Scientist: The target is Csm2, a bacterial type III-A CRISPR-associated protein: MAFQHASLANGRWRTLSLAEQLGNIGSEVHRARLAQHTNEQRFLAARDRALELFELTLADPRWKGRLREIARVLEVFCDAVTGGKEYDSSLESLEKYFDHFALAARK

The starting binder is a nanobody: QVQLVETGGGLVQPGGSLRLSCTASGFSINVLSSNWVRQAPGKGLEWLSGINSVGGSIYYADSVKGRFTISRDNAKNTLYLQMNSLQPDDTAVYFCAKGALVIIDDEPILLFIPYWGQGTQVTVSS

Structure prediction before any mutation:
Amino acid sequence: MAFQHASLANGRWRTLSLAEQLGNIGSEVHRARLAQHTNEQRFLAARDRALELFELTLADPRWKGRLREIARVLEVFCDAVTGGKEYDSSLESLEKYFDHFALAARK
Amino acid sequence: QVQLVETGGGLVQPGGSLRLSCTASGFSINVLSSNWVRQAPGKGLEWLSGINSVGGSIYYADSVKGRFTISRDNAKNTLYLQMNSLQPDDTAVYFCAKGALVIIDDEPILLFIPYWGQGTQVTVSS
Repeated sequence: MAFQHASLANGRWRTLSLAEQLGNIGSEVHRARLAQHTNEQRFLAARDRALELFELTLADPRWKGRLREIARVLEVFCDAVTGGKEYDSSLESLEKYFDHFALAARK
Repeated sequence: QVQLVETGGGLVQPGGSLRLSCTASGFSINVLSSNWVRQAPGKGLEWLSGINSVGGSIYYADSVKGRFTISRDNAKNTLYLQMNSLQPDDTAVYFCAKGALVIIDDEPILLFIPYWGQGTQVTVSS
């Protein structure tokens, strides 16, 4: 089983703050960056985990007023994982964005 | 290795019904959103319906709402599209597609699909 956390994480996911959710997404972005040019299997797995977490966050009704902001971040991520051709995006620069939320979530 | 295989296409008369199946291997059907997309002859891709990866929220394009029903069977790792009241302009190649789907105000605003099936032909003709 390549993924197992979808159903288990969904219930727990909606108990997390937005900062905590974005921090978890940032962890997968970090894993994707580390593997991007060194291990295709790990890169694709981290990409897919990040996509799933983005989708869970975007489906969370608590963030209704911020969905366009979060969707924009996902769009940048999708560009970065396909070579950055649209926005010259990199996973490194995107990772800095998520670091702020990971720090905030620890409070 | 992820694979998506569609079956169930074919020739059907106007007003008829077909059920498409998409069996996933290499990951669970619950991973990422599951979608049906079609391409009619000489046209671009048209998103038809999707189920979110978790929670199972279901969405339909206006062009198929009320006629098409998406569902999944987690035990069989399979996505379905029940198509009723088929008309000639439903003729297309139908693809199973897995990735990220964002819908705001009932409109798809982002569709990123890293995984596609090969497609199955549906032809609606007298």

Where do they meet?

Colleague: On a largely helical face. Numbering sequentially along each chain, binder Ser33, Ser53 and the Leu101 backbone hydrogen-bond to target Glu55. The CDR3 loop covers target Leu51, Leu58, Leu67 and Leu74, and its Tyr115 bonds to target Arg47 and Asp48. All structures and outcomes here come from computation, not experiment.

Scientist: Do methionine in place of Val54 and valine in place of Pro114 reduce binding?

Colleague: Yes, they reduce predicted binding. Val54 in CDR2 rests against target Asn10 and Leu56, and Pro114 in CDR3 against target Arg47. The variant has no reliable pose to show which swap hurts, and both are dropped.

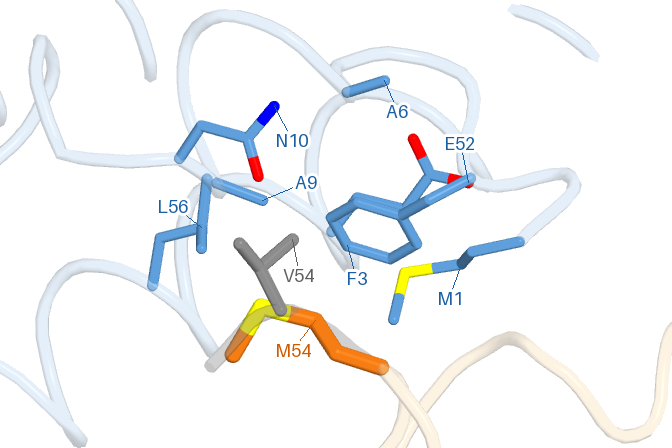
Methionine (orange) in place of Val54 (gray), with target residues including Asn10 and Leu56 in blue. In every panel, a dashed line is a polar contact in that particular model; only those that persist from model to model count as bonds in the text.

Scientist: Does glutamine in place of Phe27 make the binder less effective?

Colleague: No, it's predicted to be about equally effective. This CDR1 position gains a hydrogen bond to target Asp48 where it had no lasting contact, perhaps merely replacing bonds to water. The starting sequence remains the working design.

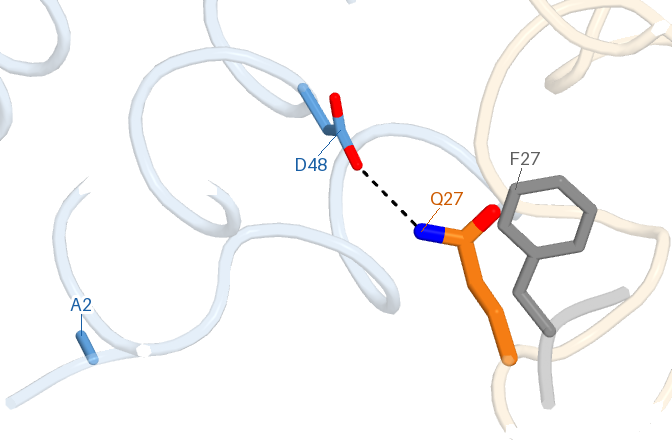
Glutamine in place of Phe27, with target Ala2 and Asp48.

Scientist: Assume leucine in place of Phe112 and arginine in place of Tyr115. Does binding drop?

Colleague: Yes, it's predicted to drop sharply. CDR3 gives up Tyr115's bonding ring and Phe112's ring against target Leu51, Cys78 and Thr82. No dependable pose emerges, and neither swap stays.

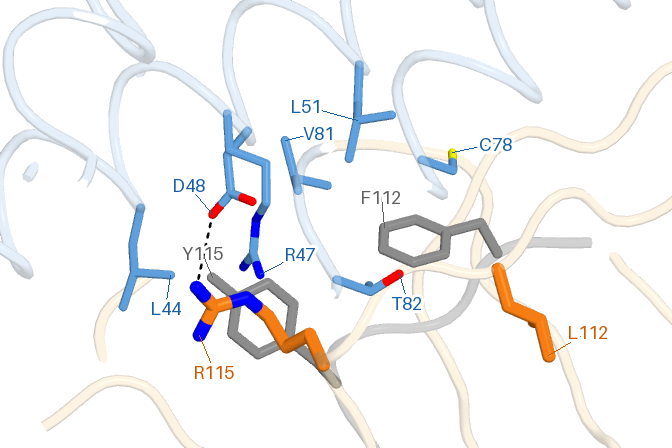
Leucine in place of Phe112 and arginine in place of Tyr115, with target Arg47, Asp48 and Cys78.

Scientist: Does arginine in place of Tyr115 alone reduce binding?

Colleague: Yes, predicted binding falls steeply, so this swap suffices for a large loss. Its placement is uncertain, but arginine probably loses tyrosine's fit against target Asp48 while bringing positive charge near target Arg47.

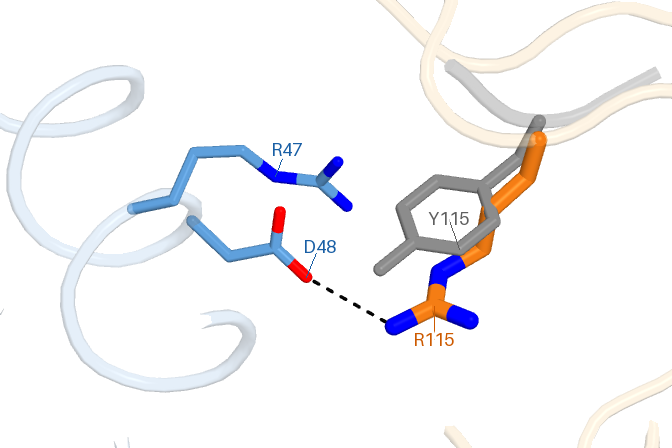
Arginine in place of Tyr115, with target Arg47 and Asp48.

Scientist: Is the binder less effective with aspartate in place of Gly55, glycine in place of Asp106, tryptophan in place of Leu111 and alanine in place of Pro114?

Colleague: No, it's predicted to be more effective, and this becomes the working design. Ala114 only grazes target Arg47, where proline packed, and the other new residues make no steady contact. Binder Val54 gains packing against target Glu55, but no single swap can be credited.

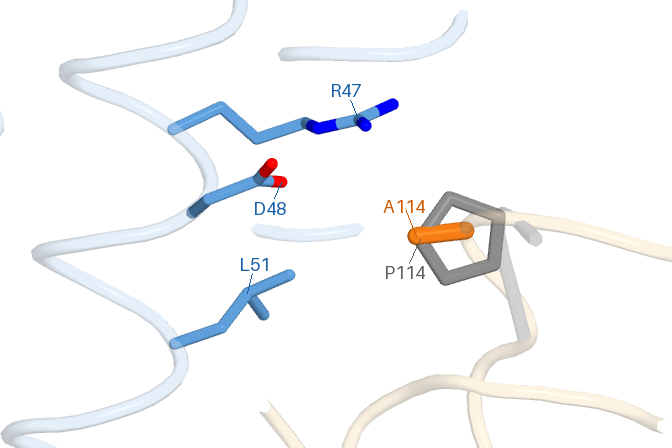
Alanine in place of Pro114, with target Arg47, Asp48 and Leu51.

Scientist: Assume aspartate in place of Ser33. Does binding drop?

Colleague: Yes, it's predicted to drop greatly, with no reliable pose. This CDR1 serine hydrogen-bonds to target Glu55, and aspartate would likely turn that pairing into repulsion. Serine stays.

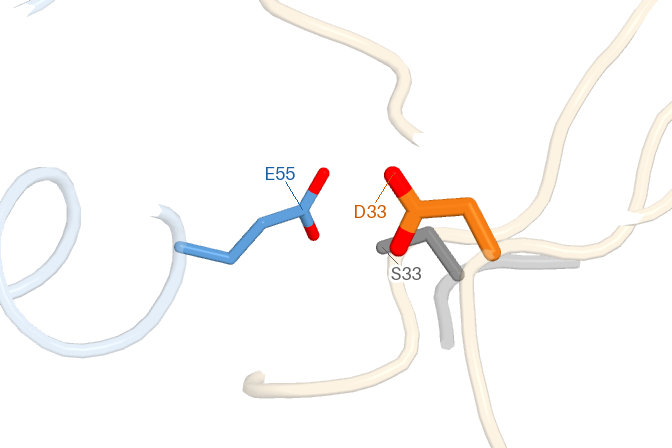
Aspartate in place of Ser33, with target Glu55.

Scientist: Does restoring proline in place of Ala114 reduce binding?

Colleague: No, predicted binding holds. Proline regains its packing against target Arg47 without benefit, which suggests alanine wasn't the main source of the earlier gain. The working design keeps alanine.

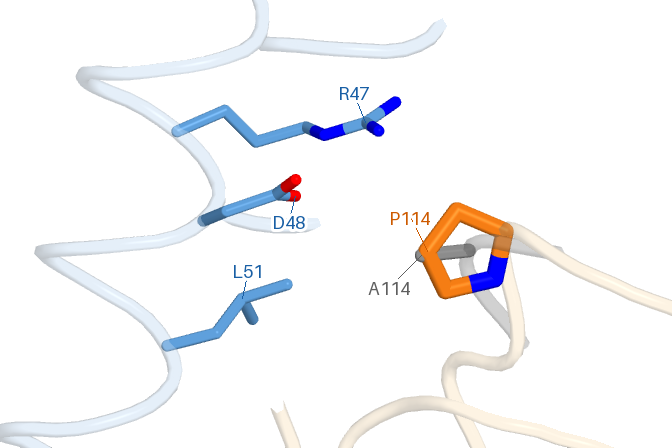
Proline in place of Ala114, with target Arg47, Asp48 and Leu51.

Scientist: Do glutamate in place of Ala114 and tryptophan in place of Tyr115 make the binder less effective?

Colleague: Yes, far less effective in the prediction. The pose shifts: tryptophan lies against target Leu51, Cys78 and Thr82 instead of bonding to Asp48, and the new glutamate approaches the like-charged target Glu86. Binder Leu101 also loses its backbone bond to target Glu55. Either swap could be responsible.

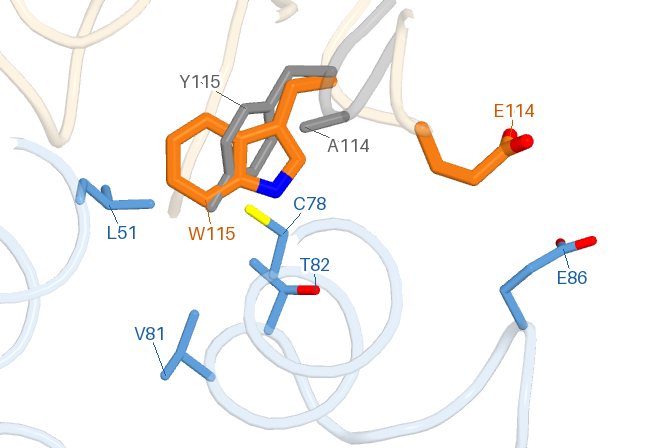
Glutamate in place of Ala114 and tryptophan in place of Tyr115, with target Cys78 and Glu86, the old binder overlaid on the new pose.

Scientist: Assume asparagine in place of Ser28, isoleucine in place of Val54, aspartate in place of Gly56 and glycine in place of Ala114. Does binding drop?

Colleague: Yes, a large drop is predicted. Valine touched target Glu55, Leu56 and Ala59, whereas isoleucine touches Ala9 and Leu56. The other swapped positions make little or no contact, yet binder Ile104 and Leu110 lose packing, suggesting a disturbance that reaches CDR3.

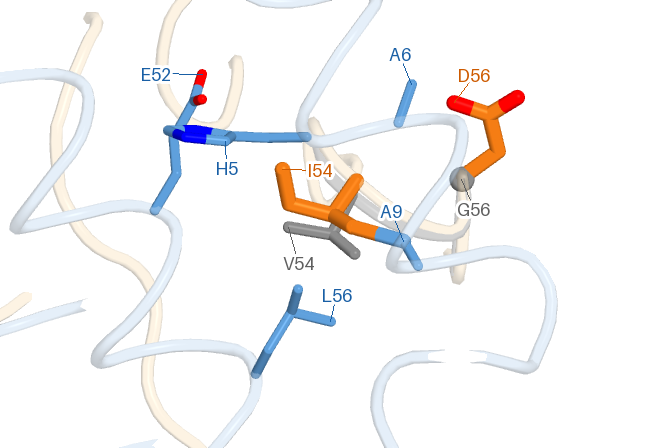
Isoleucine in place of Val54 and aspartate in place of Gly56, with target Ala9 and Leu56, the old binder overlaid on the new pose.

Scientist: Does methionine in place of Val102 reduce binding?

Colleague: Yes, it greatly reduces predicted binding. This CDR3 valine sits against target Leu58. A longer chain may not fit there, though there is no trustworthy pose to confirm that.

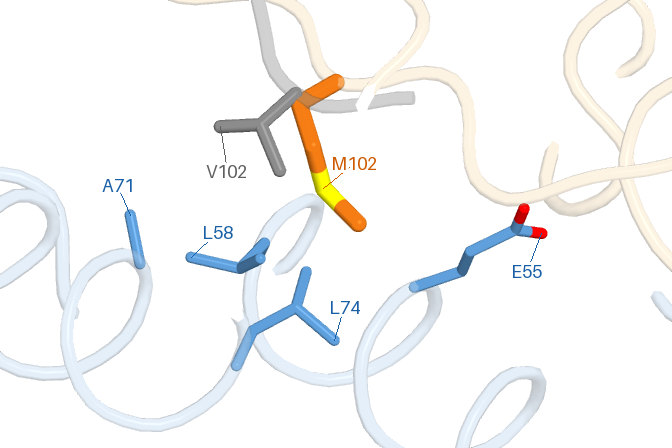
Methionine in place of Val102, with target Leu58 and Leu74.

Scientist: Do glutamine in place of Phe27 and threonine in place of Ile58 make the binder less effective?

Colleague: No, it's predicted to be more effective, and both join the working design. Gln27 again bonds to target Asp48, while position 58 in CDR2 has no steady contact either way. Glutamine alone was neutral in the starting sequence, so the gain may depend on threonine or the swaps adopted since.

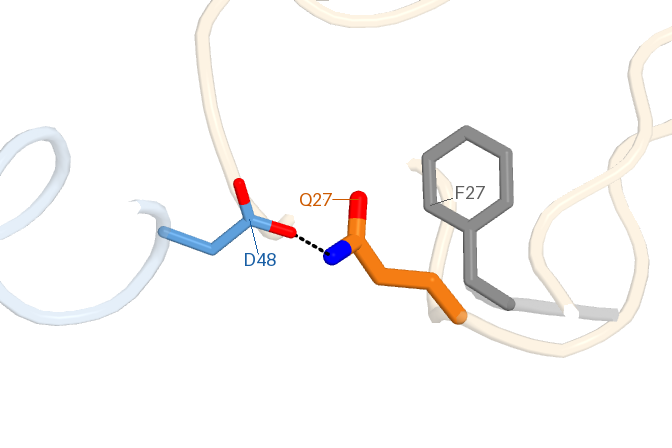
Glutamine in place of Phe27, with target Asp48.

Scientist: Assume alanine in place of Ser33, serine in place of Gly99, phenylalanine in place of Leu110 and methionine in place of Phe112. Does binding drop?

Colleague: Yes, it's predicted to drop heavily, leaving the pose unresolved. Alanine lacks the hydroxyl that bonds to target Glu55, and the CDR3 swaps may upset packing around target Leu74 and Cys78. Their effects can't be separated.

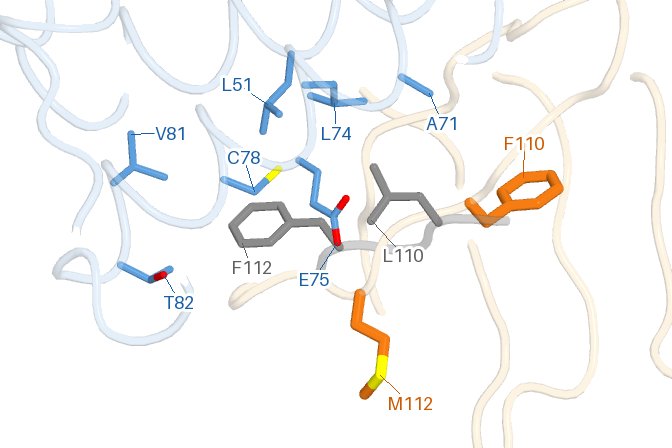
Phenylalanine in place of Leu110 and methionine in place of Phe112, overlaid on the earlier pose, with target Leu74 and Cys78.

Scientist: Do arginine in place of Ile109 and leucine in place of Trp111 reduce binding?

Colleague: No, predicted binding holds. Both CDR3 positions had little or no contact. Now arginine forms a salt bridge with target Glu75 and leucine meets target Leu74, but binder Leu110 loses those same partners. The trade seems even, and neither swap is kept.

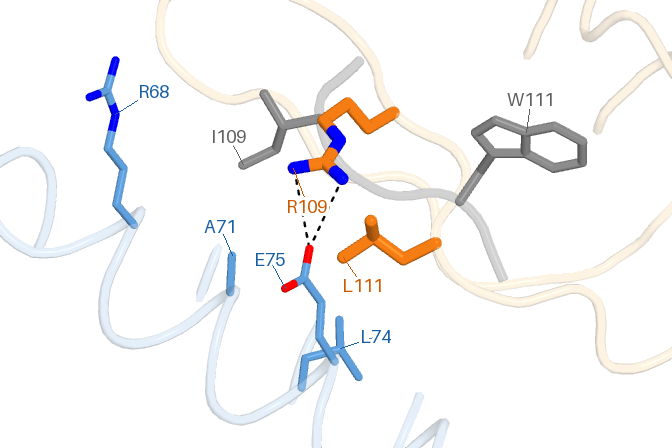
Arginine in place of Ile109 and leucine in place of Trp111, with target Leu74 and Glu75.

Scientist: Do tyrosine in place of Ser53 and isoleucine in place of Val54 make the binder less effective?

Colleague: Yes, much less effective as modelled. Tyrosine adds packing and a bond to the backbone of target Glu52, but forfeits serine's bond to target Glu55. Isoleucine loses target Glu55 and Ala59. This part of CDR2 seems to suit small residues.

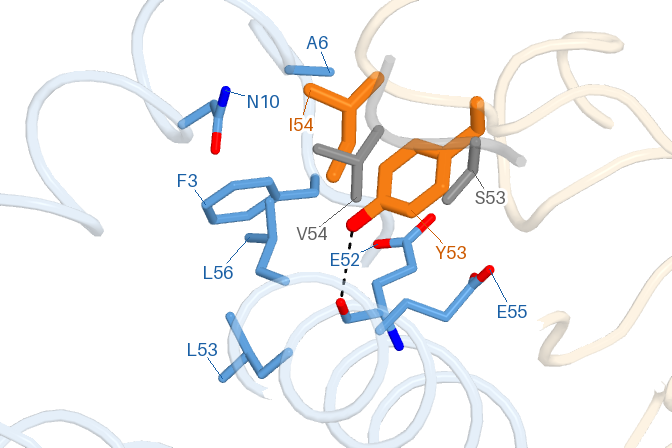
Tyrosine in place of Ser53 and isoleucine in place of Val54, with target Glu52, Glu55 and Leu56.

Scientist: Assume alanine in place of Val31, isoleucine in place of Gly99, tyrosine in place of Leu101 and valine in place of Leu110. Does binding drop?

Colleague: Yes, it's predicted to fall a long way. Gly99 skims target Glu55 and Leu101's backbone bonds to it, so added bulk might crowd that glutamate. With no credible pose, that remains a guess.

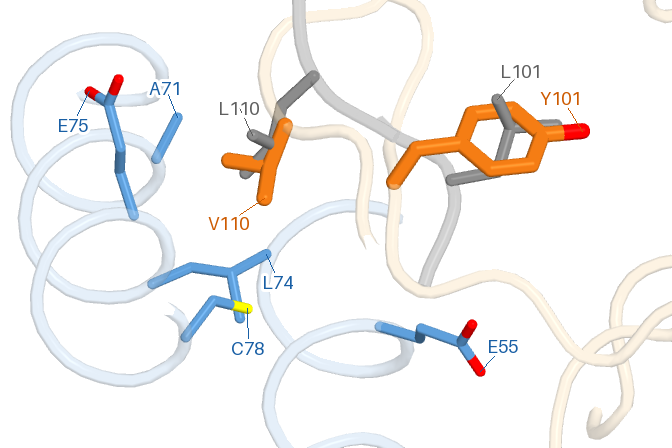
Tyrosine in place of Leu101 and valine in place of Leu110, with target Glu55, Leu74 and Glu75.

Scientist: Do glycine in place of Ser53 and leucine in place of Tyr115 reduce binding?

Colleague: Yes, they cut predicted binding severely. Glycine loses the bond to target Glu55, leucine loses those to target Arg47 and Asp48, and the binder shifts. Removing polar anchors from separate loops probably outweighs the contacts gained elsewhere.

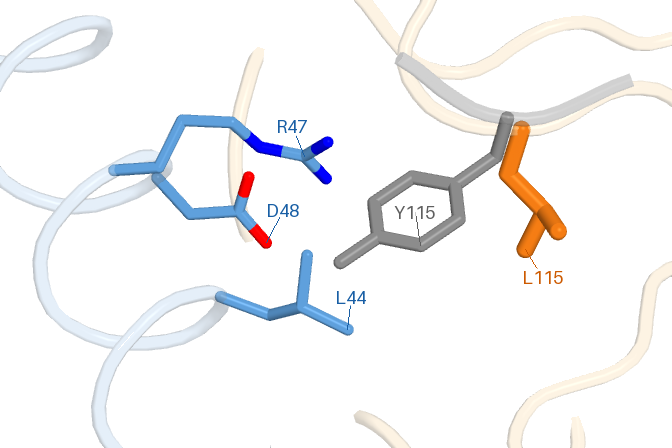
Leucine in place of Tyr115, with target Leu44, Arg47 and Asp48.

Scientist: Does asparagine in place of Leu110 make the binder less effective?

Colleague: No, it's predicted to be more effective, and the swap is kept. Leucine lay against target Leu74 and Glu75, while asparagine makes no lasting contact. Binder Phe112 takes over that patch, leaving target Leu51 and Thr82, and binder Val31 settles against target Glu52. Vacating the patch may let the ring sit better.

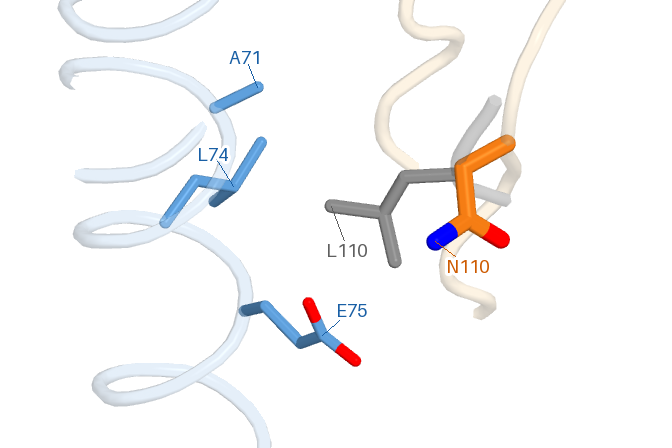
Asparagine in place of Leu110, with target Ala71, Leu74 and Glu75.

Scientist: Assume isoleucine in place of Val54 alone. Does binding drop?

Colleague: Yes, it's predicted to drop sharply. Isoleucine keeps target Leu56 but loses Glu55 and Ala59, and binder Val31 loses its packing against target Glu52. One extra carbon appears too much, which may also help explain the earlier variants carrying this swap.

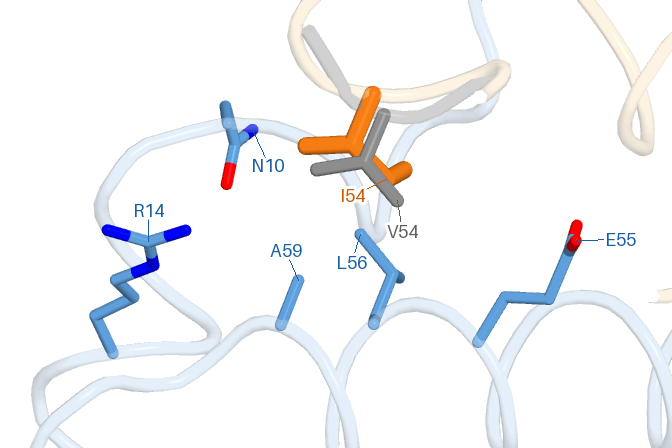
Isoleucine in place of Val54, with target Glu55, Leu56 and Ala59.

Scientist: Do lysine in place of Gly99, asparagine in place of Leu101, tyrosine in place of Ile104 and valine in place of Phe112 reduce binding?

Colleague: Yes, predicted binding is far weaker, with no reliable pose. Lysine might crowd target Glu55 despite its opposite charge, tyrosine may fit poorly where Ile104 met target Leu67 and Arg68, and valine probably can't cover Phe112's patch. No cause is isolated.

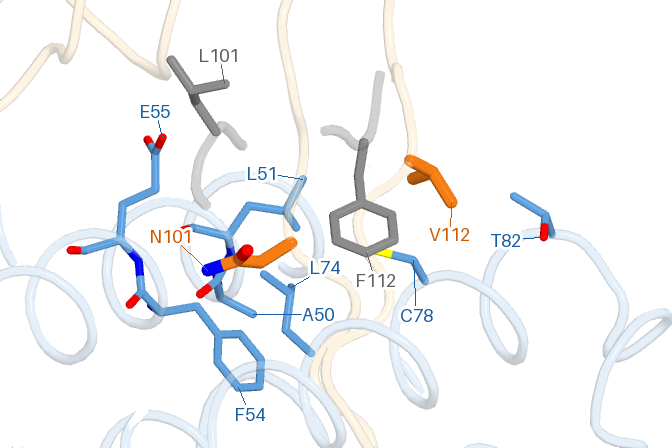
Asparagine in place of Leu101 and valine in place of Phe112, overlaid on the earlier pose, with target Glu55, Leu74 and Cys78.

Scientist: Which design comes out best?

Colleague: The one carrying Gln27, Asp55, Thr58, Gly106, Asn110, Trp111 and Ala114: QVQLVETGGGLVQPGGSLRLSCTASGQSINVLSSNWVRQAPGKGLEWLSGINSVDGSTYYADSVKGRFTISRDNAKNTLYLQMNSLQPDDTAVYFCAKGALVIIDGEPINWFIAYWGQGTQVTVSS

It's predicted to bind far better than the start, with moderate confidence in the modelled interface.

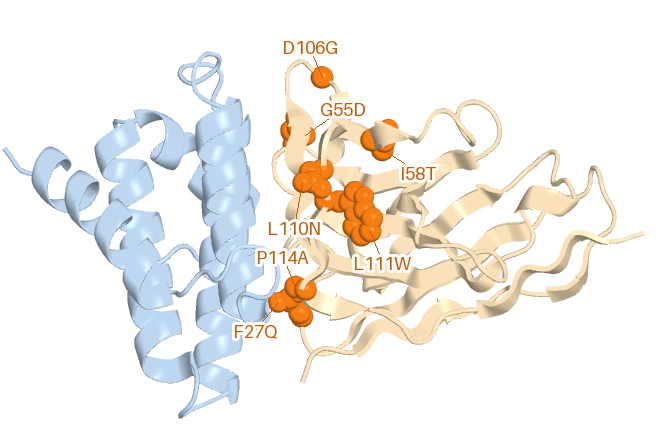
The final complex, target pale blue and binder pale orange, with changed side chains as orange spheres.

Scientist: So what does this target want from a binder?

Colleague: The predictions favor hydrogen bonds to target Glu55 from small serines at binder positions 33 and 53 and from the backbone at 101. They favor tyrosine at 115 for target Arg47 and Asp48, and accept glutamine at 27 as another partner for that aspartate.

For packing, they favor compact valines at 54 and 102 against target Leu56 and Leu58. The best design also keeps Ile104 against target Leu67 and Arg68, and Phe112 against target Leu74, Glu75 and Cys78, though neither is swapped on its own. Asparagine at 110 does better than leucine, apparently by making room for that ring.

They argue against negative charge at 33, longer side chains at 54 or 102, and replacing Tyr115. Even a new hydrogen bond or salt bridge can leave predicted binding level, so weigh each new contact against what it displaces.